# Side-chain replacements in a minibinder against a MaoC-like protein

The target is a MaoC-like domain-containing protein from Gammaproteobacteria.

Target sequence: MHYLEDLTDGLEFNLGSFIMSKEAILDFAEKYDPQAFHLDEEVAEEMFGGLIASGWHTSSLCHRLVVDNFLTQTACMASPGVDQLKFIKPAFVNDKLTGTLTVISTRQFESKPDRGIAKLQVELLNASREKVLSYIGGVIVSCKPANG

Starting binder sequence: SYLGPIKDLVAMKAVFSESTLQGMFNSTIDKLPGVSEKDKAKFKSVFGKNIVKHADEIAKLTTDEDVLKAVMKVAGLSEKQAKILIEVLGNMPQ

Computed backbone of the complex, before any changes:
């Protein structure tokens, strides 16, 4: 269990990877982002050089990596939001995307000293190590319990 | 305590952009009963223009009286208004 004090500046987590499947791209886009370049391979090939996932789909799968490999092992109480969400490069069919999470800083709250906020840099990289997506996450994390 | 909410705002500034903090402030004050729409509009304006800009300076003060005076001066608020604004800060997500 990671408490606020355990999240030291510069600490890095390998979040694992996922493969961006064609079936998943089409299923998500049909429901949530039905633009031609997420559904029609001919249009997408002409515009981007291949079918691409919605950035919202990519971000949702990124968040699943964060949940599975960080949040469930952290004394997380809440997340007030994310900042600077960027869709930097397309995620193509069959891309392997790898997540990393870096602790940038933490600060204990003064009004509620049993908790604080962690600033997290989250990134997805493709097989060429190019950034596909990035954001700054804020997570409210409990401090270690007093001797008890 | 008036200092705690200011120091917590400084902690939040280290993570989030000013526009994100403005949204959090606006959402928080809209939920508070007993604040007029005129006062809500004023507090939203001075939060972005004055309070966020001077939060680091105010957080270095050592007494609640000094913090309250600084908030009053920086934001052009009465003592009553400054207390309400600090209450809103203390109710932001944390």
């Amino acid at each position: 269990m990671h408490y606020l004090e355990d999240l030291t500046d510069g600490l890095e987590f390998n979040l694992g990877s996922f493969i961006m499947s064609k079936e998943a791209i089409l299923d998500f886009a049909e429901k949530y982002d039905p633009q031609a370049f997420h559904l029609d391979e001919e249009v997408a090939e002409e515009m981007f050089g291949g079918l691409i996932a919605s950035g919202w789909h990519t971000s949702s799968l990124c968040h699943r990596l964060v949940v599975d490999n960080f949040l469930t092992q952290t004394a997380c109480m809440a997340s007030p939001g994310v900042d600077q969400l960027k869709f930097i490069k397309p995620a193509f069919v069959n891309d392997k995307l790898t997540g990393t999470l870096t602790v940038i800083s933490t600060r204990q709250f003064e009004s509620k000293p049993d908790r604080g906020i962690a600033k997290l840099q989250v990134e997805l990289l493709n097989a060429s190590r190019e950034k596909v997506l990035s954001y700054i996450g804020g997570v409210i994390v409990s401090c270690k319990p007093a001797n008890g | 305590s008036y200092l705690g909410p200011i120091k917590d705002l400084v902690a939040m500034k280290a993570v989030f952009s000013e526009s994100t903090l403005q949204g959090m402030f606006n959402s928080t004050i809209d939920k508070l009963p007993g604040v007029s729409e005129k006062d809500k509009a004023k507090f939203k304006s001075v939060f972005g223009k004055n309070i966020v800009k001077h939060a680091d300076e105010i957080a270095k003060l050592t007494t609640d009286e000094d913090v309250l005076k600084a908030v009053m001066k920086v934001a052009g608020l009465s003592e009553k208004q400054a207390k309400i604004l600090i209450e809103v800060l203390g109710n932001m997500p944390q």

Every structure and binding outcome described here is computed rather than measured.

## D8T and V15T

The predicted verdict on D8T with V15T is a severely impaired binder, with no reliable placement on the target. In the parent sequence, D8 of helix 1 hydrogen-bonds to the backbone of target E110 and S111, while V15 rests on target I117 and K119. Threonine probably cannot reproduce the carboxylate's bonds, and it makes position 15 more polar. Either change could be responsible.

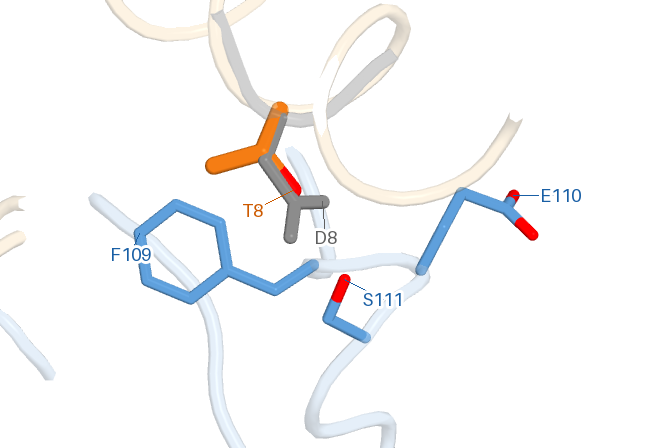
D8T, laid onto the parent's pose beside target F109, E110 and S111, with the old side chain gray, the new one orange and target residues blue. Each close-up shows one of several predicted models, with close polar atoms joined by dashes; the text counts only contacts that most of the models share.

## V10L and F16Q

In this binder, V10L with F16Q reduces predicted binding. Position 10 only grazes target R107 with either side chain. F16, in the loop after helix 1, lies against target P80, G81, I117 and G138, of which glutamine retains only P80. A broad aromatic ring suits this largely nonpolar patch, so its loss is the likelier cause.

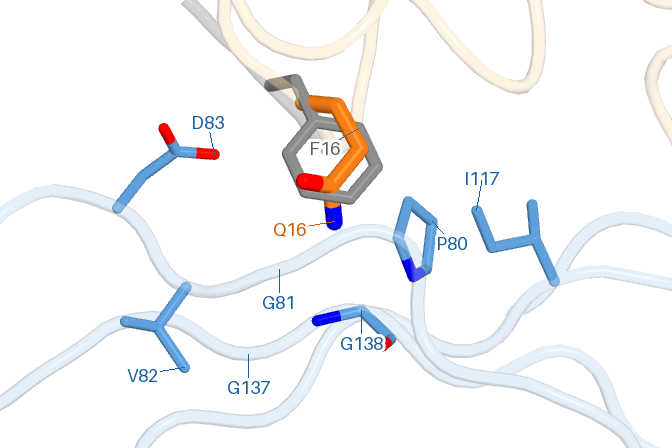
F16Q with target P80, G81, I117 and G138.

## G4E and K7N

Modelled binding after G4E and K7N moves neither up nor down appreciably. E4 rests against target E110 and S111, which glycine scarcely reaches, and N7 adds a hydrogen bond to E110. These extra contacts from helix 1 bring no evident benefit, and the starting design remains the parent sequence.

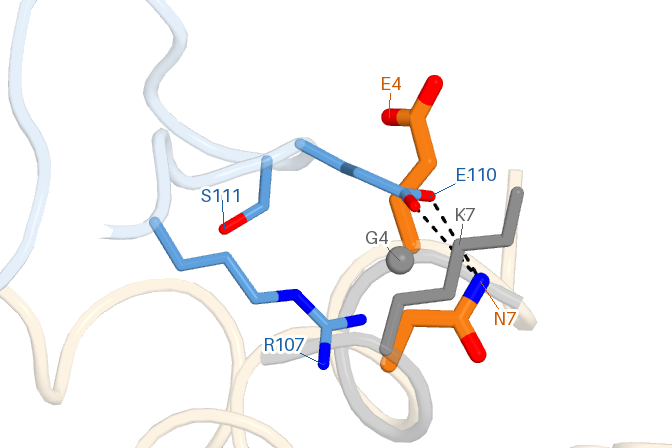
G4E and K7N near target R107, E110 and S111.

## A11L, M24L and Q94Y

With A11L, M24L and Q94Y, the target is expected to find the binder a looser partner. L11 extends alanine's contact with target R107 to F109, and L24 in helix 2 still meets target P80. The C-terminal Y94 keeps target F109, reaches I140 and bonds to K112 through its backbone. Little contact is lost, so the contacts do not explain the decline.

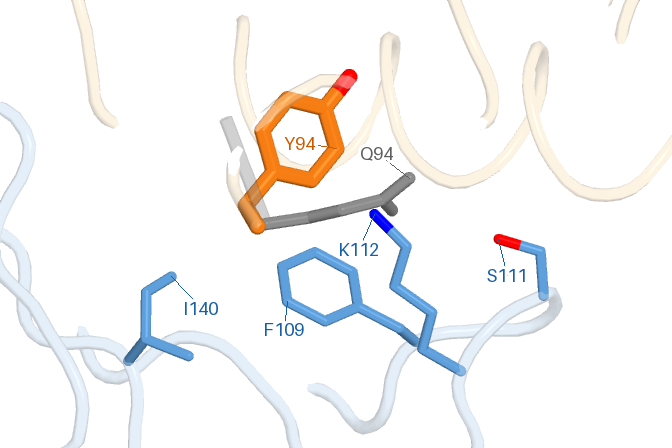
Q94Y among target F109, S111, K112 and I140.

## M12N and V15L

M12N with V15L appears to hurt predicted binding severely, leaving the bound arrangement uncertain. The parent's M12 lies on target F109 and I117, and V15 shares I117. Asparagine brings a polar amide to this hydrophobic surface, while leucine may fit poorly in the space valine occupies. The two effects cannot be separated.

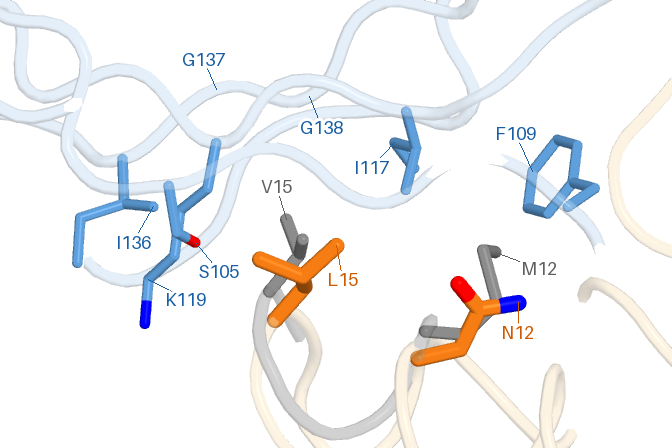
M12N and V15L near target F109, I117 and K119.

## D8V and A11E

With D8V and A11E, computed binding falls sharply, and no dependable complex emerges. The valine side chain cannot accept the hydrogen bonds that D8 takes from the target's E110–S111 loop. Glutamate might in principle pair with target R107, but any such benefit fails to rescue the design, and it may be too large for alanine's place.

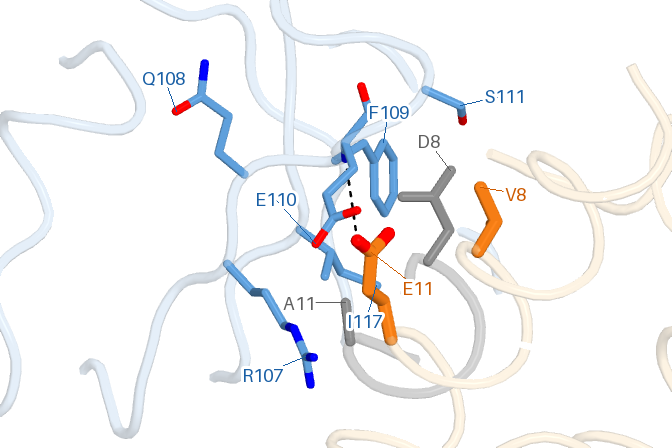
D8V and A11E beside target R107, F109, E110 and S111.

## A11L, T20S and Q94M

For A11L, T20S and Q94M, the prediction is an impaired binder. L11 still touches target R107, and S20 in helix 2 preserves the hydrogen bond to target D83. M94 leaves target F109 and K112 for A78. That relocation may be costly, although A11L, now shared by two designs with weaker predictions, is also suspect.

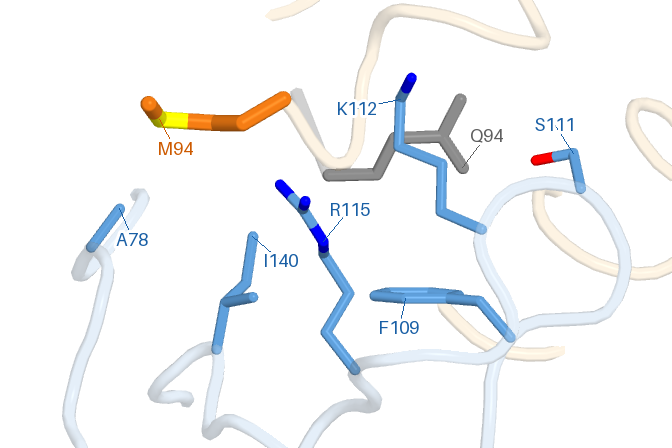
Q94M with target A78, F109 and K112.

## V15Q, S17N and M24V

Together, V15Q, S17N and M24V greatly reduce predicted binding, and the binder has no trustworthy position. Glutamine puts a polar group beside target I117, asparagine removes the loop hydroxyl that bonds to target D83, and valine may be too short to reach target P80. Every replacement of V15 so far accompanies such a failure, though always with other changes.

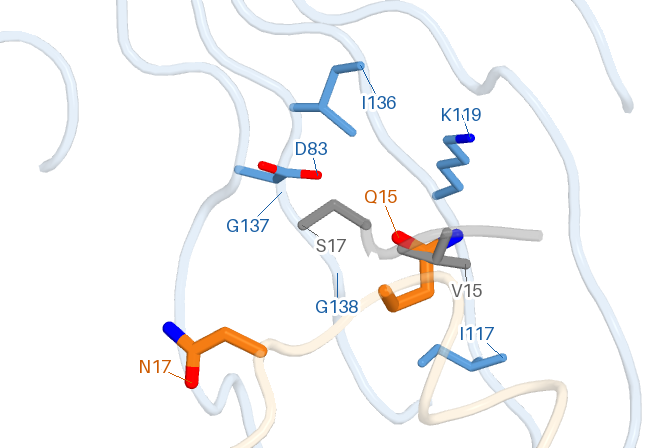
V15Q and S17N near target D83, I117 and K119.

## A55P and Q94R

Relative to the parent sequence, A55P with Q94R leaves modelled binding about level. Position 55 in helix 3 makes no lasting contact with the target. R94 stays on target F109 and forms hydrogen bonds to S111 and K112, while binder D8 stops packing against target E110. Arginine seems tolerated at the terminus, but the pair is not retained.

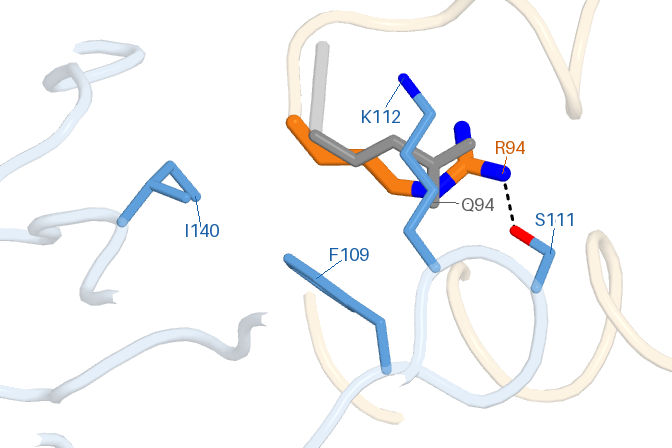
Q94R with target F109, S111 and K112.

## A14D and Q94R

Given A14D and Q94R, the binder is expected to be a tighter partner. D14 in helix 1 keeps the backbone hydrogen bond to target K119 and adds a salt bridge to target R107, which alanine cannot form. R94 again engages target F109 and S111. Because Q94R brings no gain alongside A55P, the salt bridge is the more plausible cause, although A14D is not tested alone. Both replacements enter the parent sequence.

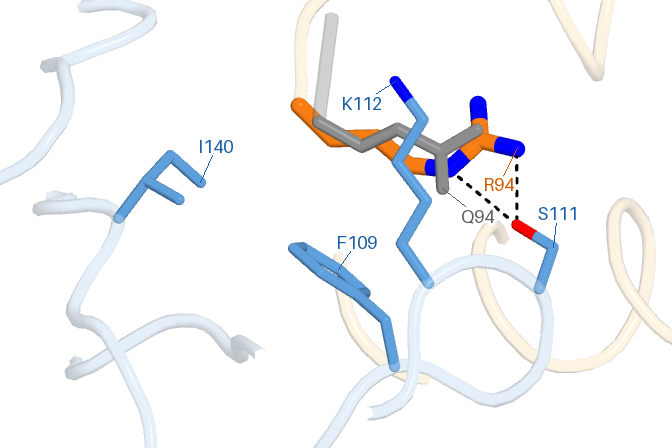
Q94R beside target F109, S111, K112 and I140.

## K7A and S17T

K7A with S17T seems neutral for predicted binding. Alanine still touches target E110, suggesting that lysine's charge is dispensable there. T17 preserves serine's hydrogen bonds to target D83 and adds packing, presumably through its methyl group. The parent sequence is unchanged.

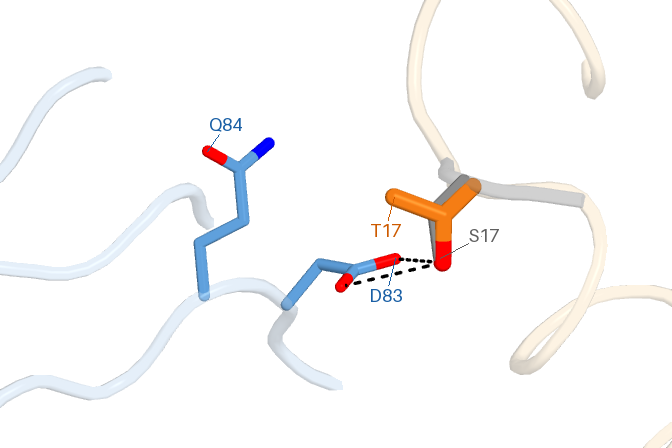
S17T beside target D83 and Q84.

## M12L and D14G

Computed binding goes down with M12L and D14G. G14 retains the backbone bond to target K119 but loses the salt bridge to R107, and glycine may also destabilize the helix. L12 keeps target F109 and I117 but gives up P80. Elsewhere, binder A11 and R94 leave target F109, and a new salt bridge between binder K7 and target E110 does not compensate. The result is consistent with a useful charge at position 14.

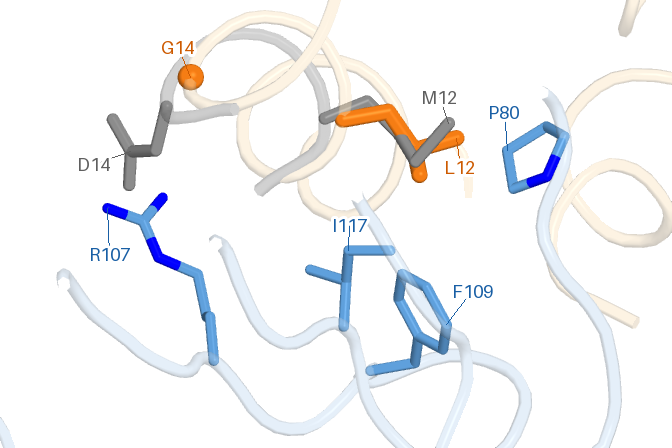
M12L and D14G with target P80, R107, F109 and I117.

## D8F and A11V

The computed verdict on D8F with A11V is a greatly impaired binder that cannot be placed with confidence. Phenylalanine replaces the carboxylate bonded to target E110 and S111 with a bulky ring, and branched valine may crowd target R107 and F109, where A11 sits. Polar, aliphatic and aromatic replacements of D8 have now all accompanied this outcome, pointing to a specific need for its hydrogen bonds.

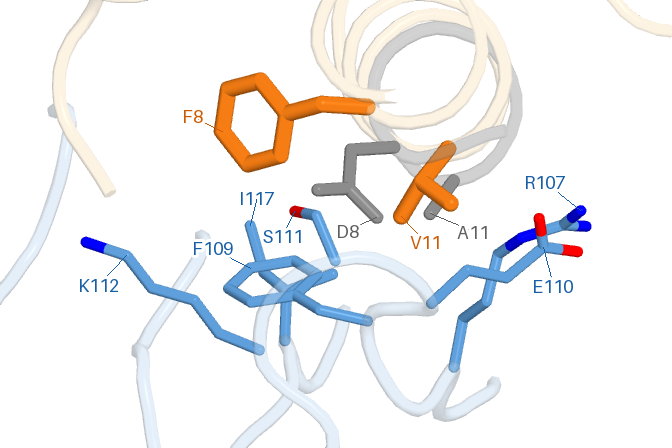
D8F and A11V among target R107, F109, E110 and S111.

## G4A, M12L and S17T

In combination, G4A, M12L and S17T boost predicted binding, and all are carried forward. A4 settles against target E110 and S111 and should favor the helix more than glycine does. T17 keeps its bonds to target D83 and packs on D83 and Q84, while L12 touches only target F109. No single replacement can be credited, but the tolerance of leucine here suggests that D14G drives the earlier decline.

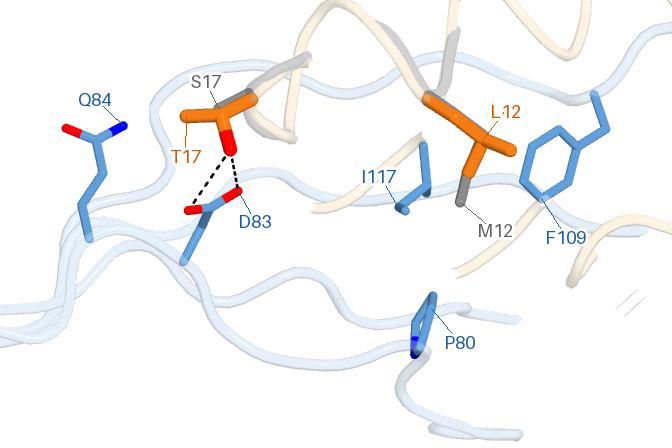
M12L and S17T with target P80, D83, Q84, F109 and I117.

## A4H and L12W

Modelled binding moves downward after A4H and L12W. H4 meets target E110 and S111, and W12 meets target F109, just as the smaller residues do. Binder R94 even gains contacts with target K112 and R115. The contacts leave the loss unexplained, though the larger rings may be harder to accommodate.

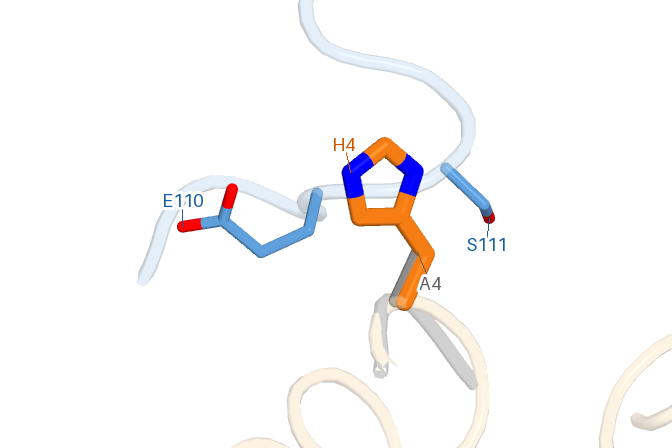
A4H beside target E110 and S111.

## P5L and V10D

With P5L and V10D, the target is predicted to find a tighter partner, and both replacements are kept. Where V10 only brushes target R107, D10 packs against it and forms a salt bridge and a backbone hydrogen bond. Binder K7 also gains a backbone bond to R107, and D8 packs against target S111. L5 makes only marginal contact with S111. A second carboxylate beside the arginine is a plausible explanation, although removing proline from helix 1 may contribute.

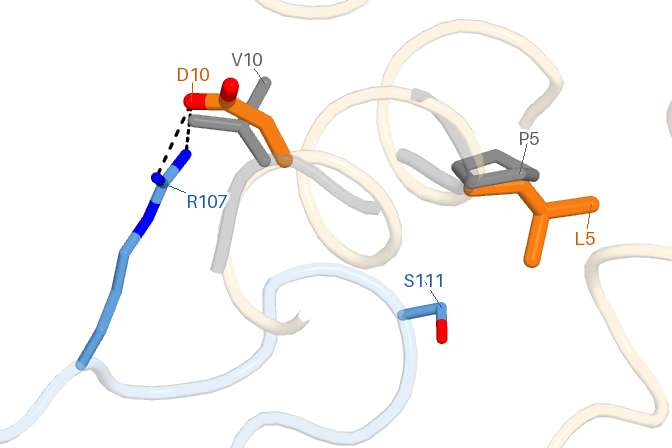
P5L and V10D near target R107 and S111.

## What the target asks of a binder

The best design overall combines G4A, P5L, V10D, M12L, A14D, S17T and Q94R. Its predicted binding is far better than that of the starting design, and its interface is modelled with confidence.

Final binder sequence: SYLALIKDLDALKDVFTESTLQGMFNSTIDKLPGVSEKDKAKFKSVFGKNIVKHADEIAKLTTDEDVLKAVMKVAGLSEKQAKILIEVLGNMPR

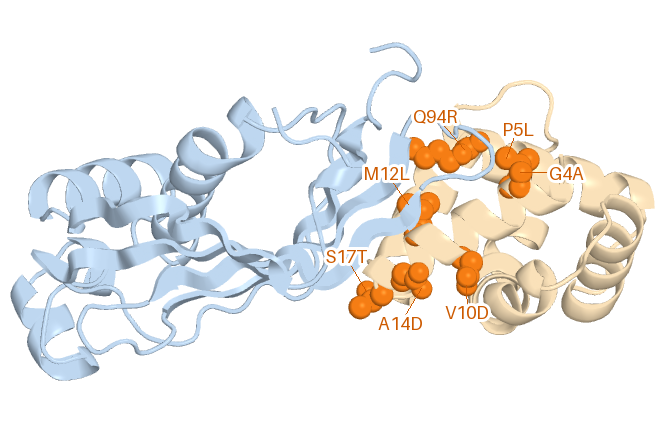
The final complex, with the target pale blue, the binder pale orange and side chains that differ from the start shown as orange spheres.

The predictions favor an interface carried by helix 1 and the loop that follows it. Aspartate at binder position 8 bonds to the target's E110–S111 loop, and aspartates at 10 and 14 pair with target R107. Between these polar anchors, small A11 and leucine or methionine at 12 cover target F109, while V15 and aromatic F16 cover the surface around I117, with F16 extending to P80 and G138. Hydroxyl side chains at binder positions 17 and 20 suit target D83. Binder M24 rests on target P80, and arginine at 94 is compatible with target F109 and S111. Position 7 tolerates several side chains.

Because replacements are always tested in groups, the cautions are inferences. The predictions argue most strongly against replacing D8 or V15. They also disfavor enlarging A11, exchanging F16 for a polar residue, placing glycine at 14, putting asparagine at 12, and introducing bulky rings at 4 and 12 together.